# Editing a nanobody against a putative halobacterial gamma-glutamylcyclotransferase

Target sequence: MTVEHTCFVYGTLTDPARVEAVVGSADAAHLGPAILDGLHRVEGEYPTLAPGGSVEGSLLAVDDPGLDALDEYEGVDRGLYVRVAVSCSHPEVDADCVWTYVGEPTRLDAAAEWPGDRSFESRVQDGVADCTVVGPRS

Starting nanobody: QVQLAESGGGLVQPGGSLRLSCSASGGLFSLMIMGWYRQAPGKQRELVASITDIRPVRTNYADSVKGRFTISRDNVEKRVYLEMNNLKPEDTAVYYCNADILNVDYWGQGTQVTVSS

Here is the predicted structure of the unmutated complex.
């Protein structure tokens, strides 16, 4: 596999069997546990993230078709989640950034707020500028 | 929230066939990864088959059921099916419908399948 994309996931996609169901077994690899510093998980009808704190999850490596499948699973083209880049300093990742998915709070019935007046995606992009995906703590 | 209901279980002789059905309500069915899991007495729940409605549509099967079981879905009726052929005593289990949508798992109550001579 030519590793083209790394994603931080924090829900059912942390289970390898679910990743295989979404992207197919040949085109995905689990890179192990990770922590996203600077965001925390918020429950709603479906989970999302909000500024502050930290959240445990996992890293996935996928190719272009795999990333398309993840976008569809997360309903990106329906406006349910946005895919944004977050800085990364994880021992299993060579790239400077990884992708993650943040759900639109109103659409997910979640009590999360992202500062700013621009589009949801822009507000999330601004809000994660100081966040970092790191390896698991002891 | 998503609710799942299974039907179609029962008692069948070895070599026989059954068709399980699961109806889904709530949520966006087109975003659900649907699946069947089973749990035999004294064993852990295991994946039997899963199916996406994501491009491309993908199916996945446990090695023990490949060639004998077929999963399918009906997006109009919001149902998923498991066609089970050439049933064996080791297929005896409670079969559970599963839906995975937007990072959340939902489970049905299960339906008993018993294969005995």
């Amino acid at each position: 596999m030519t590793v083209e994309h790394t994603c931080f996931v924090y829900g059912t996609l942390t289970d390898p069997a679910r990743v295989e169901a979404v992207v197919g077994s040949a085109d995905a690899a689990h890179l192990g546990p990770a922590i996203l510093d600077g965001l925390h998980r918020v429950e709603g009808e479906y989970p999302t993230l909000a500024p502050g704190g930290s959240v445990e999850g996992s890293l996935l490596a996928v190719d272009d078709p795999g990333l398309d499948a993840l976008d569809e699973y997360e309903g990106v083209d329906r406006g349910l989640y946005v895919r944004v880049a977050v800085s990364c300093s994880h021992p299993e990742v060579d790239a400077d950034c990884v992708w993650t998915y943040v759900g639109e709070p109103t659409r997910l019935d979640a009590a999360a707020e992202w500062p700013g007046d621009r589009s949801f995606e822009s507000r999330v992009q601004d809000g994660v500028a100081d966040c970092t995906v790191v390896g698991p703590r002891s | 929230q998503v609710q799942l209901a299974e039907s179609g279980g029962g008692l069948v002789q070895p070599g026989g066939s059954l068709r399980l059905s699961c109806s889904a309500s709530g949520g966006l069915f087109s975003l659900m990864i649907m699946g069947w899991y089973r749990q035999a007495p004294g064993k852990q729940r295991e994946l039997v088959a899963s199916i996406t409605d994501i491009r491309p549509v993908r199916t996945n099967y446990a090695d023990s059921v490949k060639g004998r079981f077929t999963i399918s879905r009906d997006n109009v009726e919001k149902r998923v099916y498991l066609e089970m052929n050439n049933l064996k005593p080791e297929d005896t289990a409670v079969y559970y419908c599963n839906a995975d949508i937007l990072n959340v798992d939902y489970w049905g109550q299960g339906t008993q399948v018993t294969v005995s001579s």

The target is a putative gamma-glutamylcyclotransferase from Halobacteria, possibly a single domain of it. The site includes its helical residues Thr12, Arg18, Val22, Glu72, Tyr73, Glu74 and Arg78, along with Tyr46 and Leu80 in loops and Tyr81 in a strand. The nanobody meets it with all three binding loops, CDR1 to CDR3, and with framework residue Tyr37. Numbering is sequential along each chain and follows no antibody scheme.

Every structure and outcome here comes from computation, with nothing measured in an assay. Each design edits the baseline, the best nanobody so far, and is compared with it.

## Leu102Phe

What happens when Leu102 in CDR3 becomes phenylalanine?

Prediction: The design ranks worse and is dropped. Leucine sits against the target's Tyr46, Glu74, Leu80 and Tyr81. Phenylalanine yields no reliable pose, so its contacts are unknown, but its rigid ring may be too bulky here.

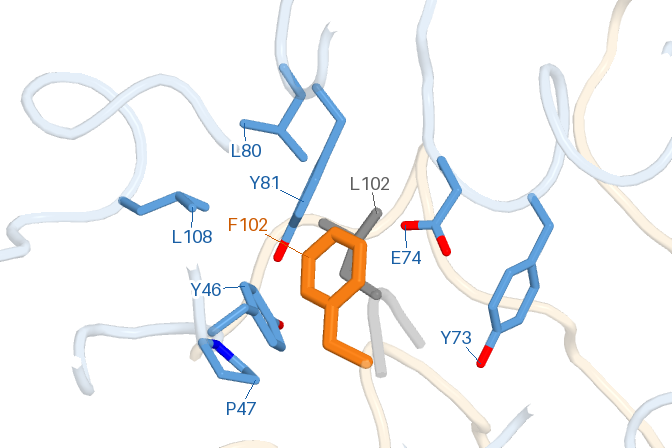
Leu102Phe near target Tyr46, Glu74, Leu80 and Tyr81, with the old side chain gray, the new one orange and target residues blue. Each close-up shows one of several predicted models, with close polar atoms joined by dashes; the text goes by what most predictions agree on, which may be fewer bonds.

## Ser50Leu

How does leucine fare in place of Ser50 in CDR2?

Prediction: It ranks far better and becomes the baseline. Serine only grazes the target's Ala21, while leucine lightly touches Ala17 too. A larger nonpolar side chain plausibly covers these alanines better, though such faint contacts hardly explain the size of the gain.

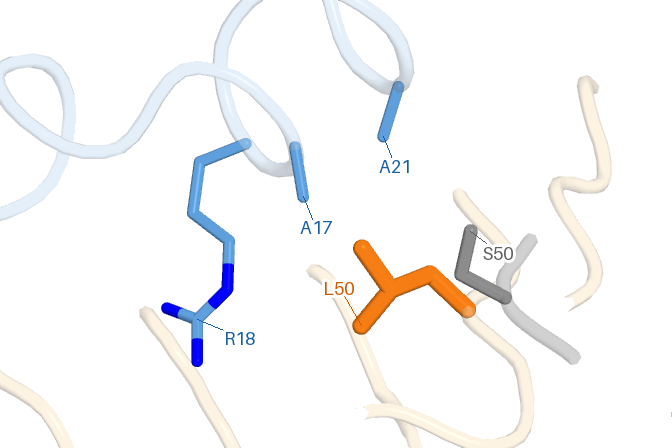
Ser50Leu beside target Ala17, Arg18 and Ala21.

## Asn103Gln

What if the amide side chain at CDR3 position 103 is lengthened?

Prediction: Asn103Gln ranks worse, so asparagine stays. Both residues hydrogen-bond to the target's Glu74 and, through their backbone, to its Tyr73. Glutamine adds contact with target Tyr10 and a bond to the Gly11 backbone but leaves Pro47. The shorter amide may simply fit with less strain.

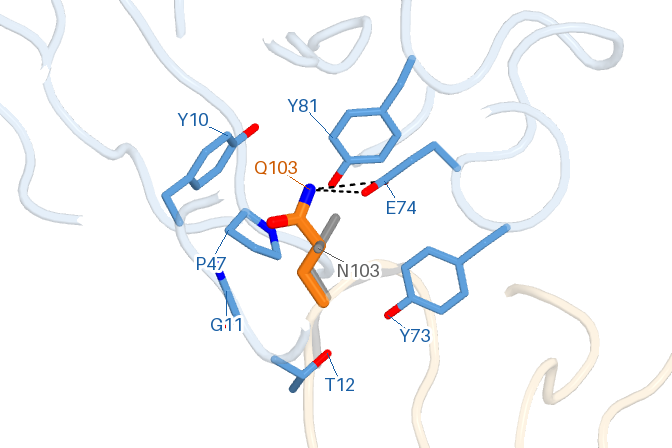
Asn103Gln among target Tyr10, Gly11, Pro47, Tyr73 and Glu74.

## Leu102Ile

How does leucine's isomer do at position 102?

Prediction: Leu102Ile ranks far worse and is discarded. No dependable pose remains to replace leucine's packing against target Tyr46, Leu80 and Tyr81. Isoleucine is the same size but branches nearer the backbone, which suggests that shape matters here.

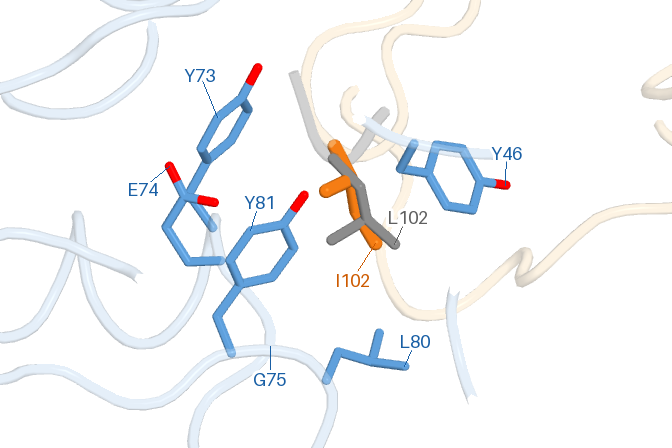
Leu102Ile near target Tyr46, Glu74, Leu80 and Tyr81.

## Leu102Ile/Asn103Gln

What do these two CDR3 edits do together?

Prediction: The pair ranks far worse, leaving the baseline unchanged. The pose is too uncertain to show what becomes of the contacts with target Tyr73, Glu74 and Tyr81. Each edit loses alone, and nothing suggests that either compensates for the other.

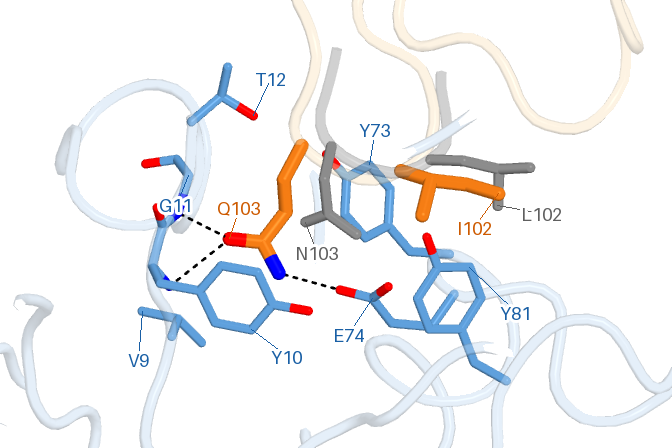
Leu102Ile/Asn103Gln near target Gly11, Tyr73, Glu74 and Tyr81.

## Leu28Phe/Ile101Leu

What comes of pairing phenylalanine in CDR1 with leucine in CDR3?

Prediction: This design ranks better, and both edits carry forward. Leu28 merely brushes the target's Arg78, whereas Phe28 rests on its Leu80, a suitable nonpolar partner for a ring. Position 101 packs against target Tyr46 before and after. Neither edit is tested alone, so the credit cannot be divided.

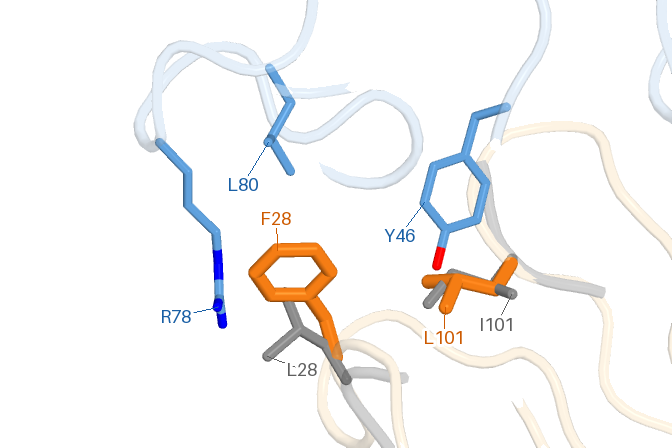
Leu28Phe/Ile101Leu with target Tyr46, Arg78 and Leu80.

## Asp100Trp/Leu102Val

How does CDR3 respond to tryptophan at 100 and valine at 102?

Prediction: The result ranks far worse, and neither edit is kept. Asp100 forms a salt bridge with the target's Arg18 and hydrogen bonds with its Thr12 and Tyr73. Tryptophan lacks that charge, while valine shortens the side chain facing target Leu80 and Tyr81. With no trustworthy pose, either or both could be responsible.

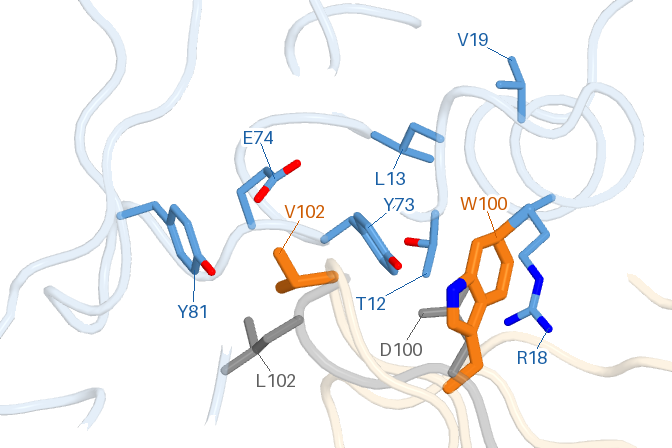
Asp100Trp/Leu102Val near target Thr12, Arg18, Tyr73 and Tyr81.

## Leu102Thr

What about small, polar threonine at position 102?

Prediction: Leu102Thr ranks far worse and is set aside. Again the pose is uncertain, and leucine's packing with target Tyr46, Leu80 and Tyr81 cannot be confirmed for its replacement. Since larger, equal-sized and smaller residues all lose, this spot seems to favor leucine's particular shape.

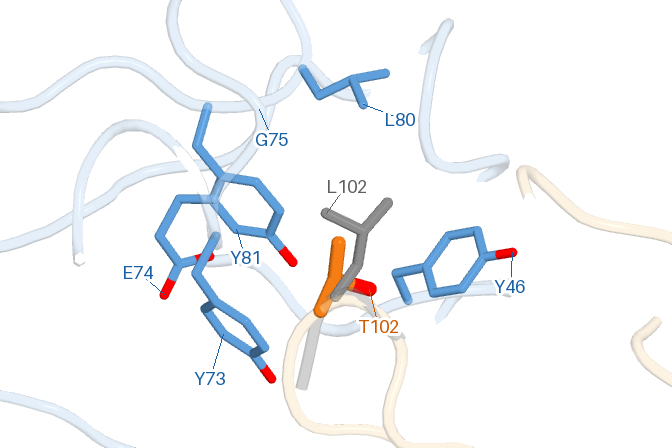
Leu102Thr, laid onto the earlier design's pose, near target Tyr46, Glu74, Leu80 and Tyr81.

## Asp105Glu

Does a longer acid at CDR3 position 105 change anything?

Prediction: Asp105Glu ranks about level with the baseline, which keeps aspartate. Either acid forms a salt bridge with the target's Arg18, so charge may matter more than length. Elsewhere, nanobody Arg58 gains contacts with target Val22 and Val23, while nanobody Asn103 loses a hydrogen bond to target Tyr81.

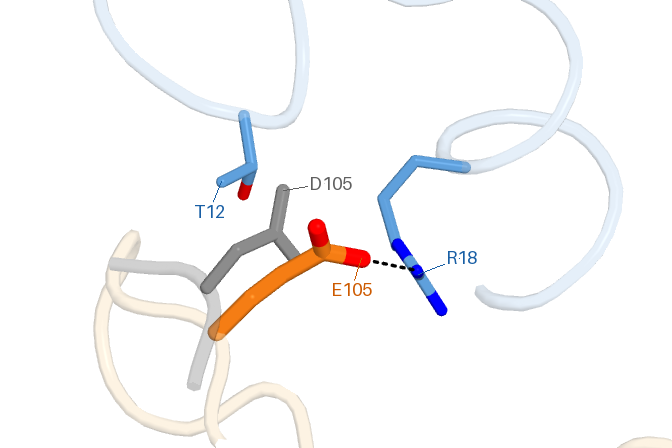
Asp105Glu beside target Thr12 and Arg18.

## Val104Thr

What follows when Val104 in CDR3 trades a methyl for a hydroxyl?

Prediction: Val104Thr ranks better and joins the baseline. Valine packs against the target's Tyr46; threonine makes only glancing contact with it and with Thr12, Glu45, Pro47 and Tyr73. A hydroxyl may suit these partly polar surroundings. Nanobody Arg58 also gains contacts with target Val22 and Val23, but it does so with Asp105Glu too, making that a weak explanation.

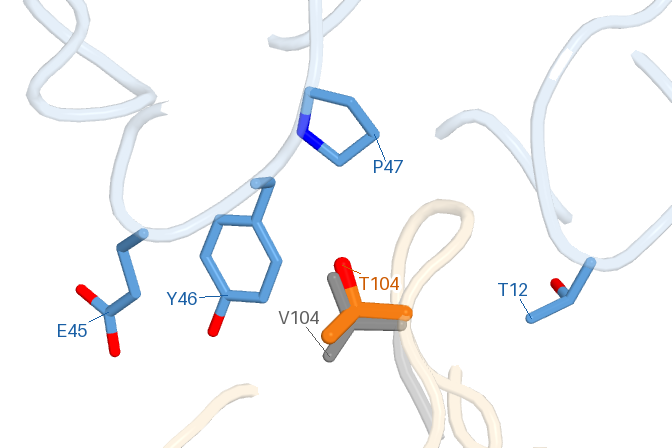
Val104Thr among target Thr12, Glu45, Tyr46 and Pro47.

## Thr52Ser

What is the effect of trimming Thr52 in CDR2 to serine?

Prediction: The edit ranks better and is retained. Threonine leans on the target's Ala21, whereas serine hydrogen-bonds to that residue's backbone. Losing the methyl probably lets the hydroxyl reach a better position.

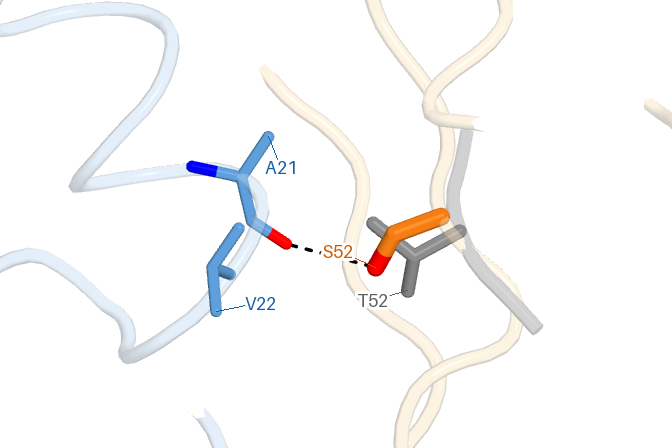
Thr52Ser next to target Ala21 and Val22.

## Leu31Phe

How does an aromatic ring do at CDR1 position 31?

Prediction: Leu31Phe ranks worse, and leucine remains. Leucine lies against the target's Arg78, but phenylalanine finds no lasting partner. Nanobody Phe28, Ser30 and Ile33 also lose contacts with target Leu80, Arg78 and Tyr73, respectively. The ring seems to unsettle CDR1, despite new contacts from nanobody Met32, Ile33 and Asn60.

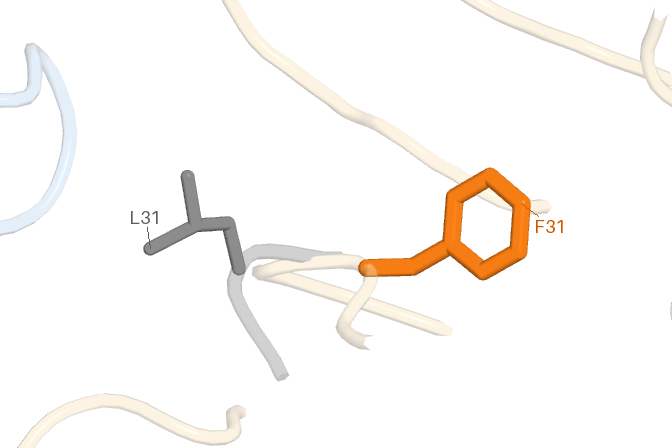
Leu31Phe, with the old binder laid onto the new pose and no target residue close enough to draw.

## Arg55Tyr

What happens if tyrosine replaces Arg55 in CDR2?

Prediction: The ranking is essentially unchanged, and arginine stays. Although Arg55 forms a salt bridge with the target's Glu72 in the starting design, it only skims that residue in this baseline, as does tyrosine. There is apparently little to lose or gain.

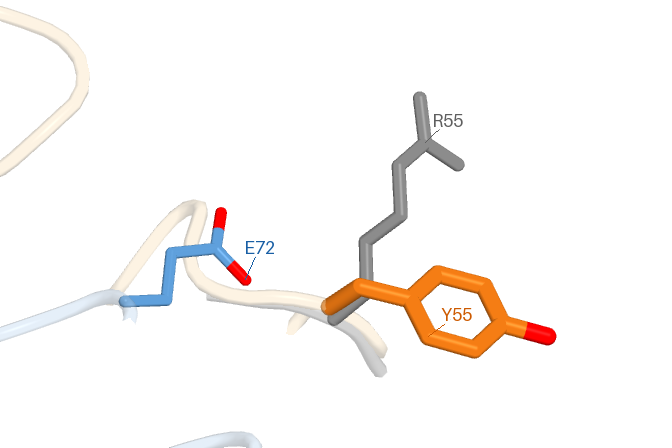
Arg55Tyr near target Glu72.

## Pro56Thr

What does exchanging CDR2's Pro56 for threonine do?

Prediction: Pro56Thr ranks better and is adopted. Neither residue touches the target consistently, yet nanobody Leu31, Ile33 and Arg55 gain packing with target Glu72, Arg18 and Asp68, respectively. Removing proline's backbone constraint may let the loops settle differently.

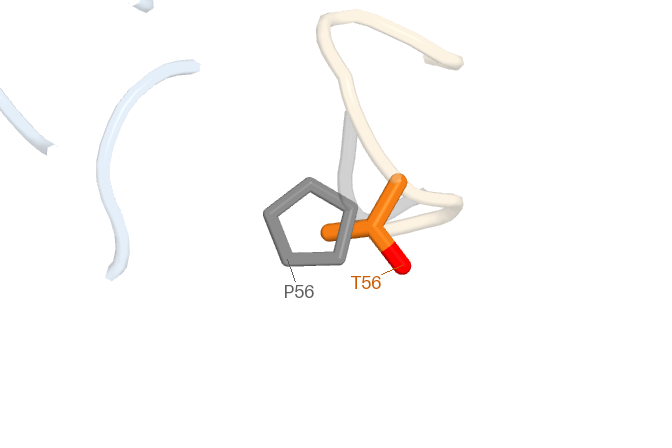
Pro56Thr, with no target residue close enough to draw.

## Leu31Arg

How does a positive charge fare at CDR1 position 31?

Prediction: This design ranks worse and is not kept. Leucine packs against the target's Glu72 and Arg78. Arginine hydrogen-bonds to the Glu72 backbone but brings its charge close to Arg78, which probably repels it. New CDR3 contacts with target Thr12 come alongside the loss of nanobody Arg58's contact with target Ala21. As with Leu31Phe, nanobody Ser30 loses its bond to Arg78, suggesting that larger residues disturb this loop.

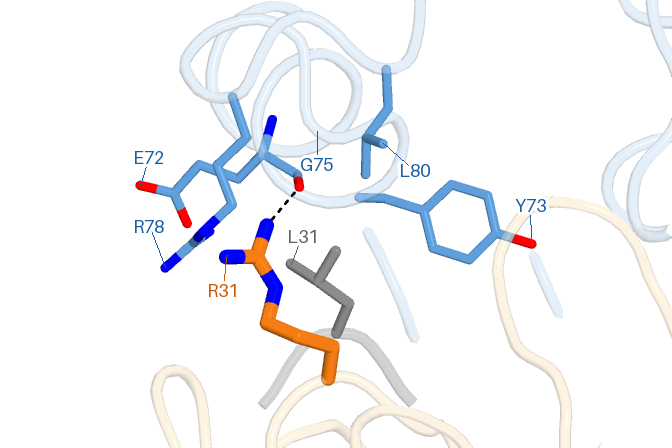
Leu31Arg near target Glu72, Tyr73 and Arg78.

## Leu28Phe/Ser50Leu/Thr52Ser/Pro56Thr/Ile101Leu/Val104Thr

Which design comes out on top?

Prediction: The nanobody with these edits ranks far better than the start, and its interface is modelled with confidence.

Final sequence: QVQLAESGGGLVQPGGSLRLSCSASGGFFSLMIMGWYRQAPGKQRELVALISDIRTVRTNYADSVKGRFTISRDNVEKRVYLEMNNLKPEDTAVYYCNADLLNTDYWGQGTQVTVSS

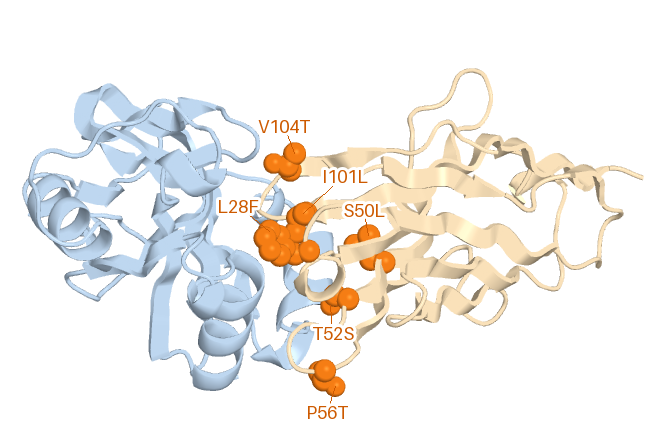
The final complex, with the target pale blue, the nanobody pale orange and side chains that differ from the start as orange spheres.

## What does this target want from a binder?

The predictions favor a CDR3 that keeps Leu102 against target Tyr46, Leu80 and Tyr81, and the short amide of Asn103 bonded to target Glu74. Nanobody Asp100 and either acid at 105 pair with target Arg18, while Leu101 and Thr104 lie along target Tyr46.

In CDR2, they favor nonpolar Leu50 over target Ala17 and Ala21, a small hydroxyl at 52 for the Ala21 backbone, and threonine over proline at 56. In CDR1, they favor Leu31 and Ser30 against target Arg78. Phe28 reaches target Leu80, though it is tested only together with Leu101.

The predictions argue against phenylalanine, isoleucine or threonine at nanobody position 102, a longer amide at 103, a ring or positive charge at 31, and the combination Asp100Trp/Leu102Val.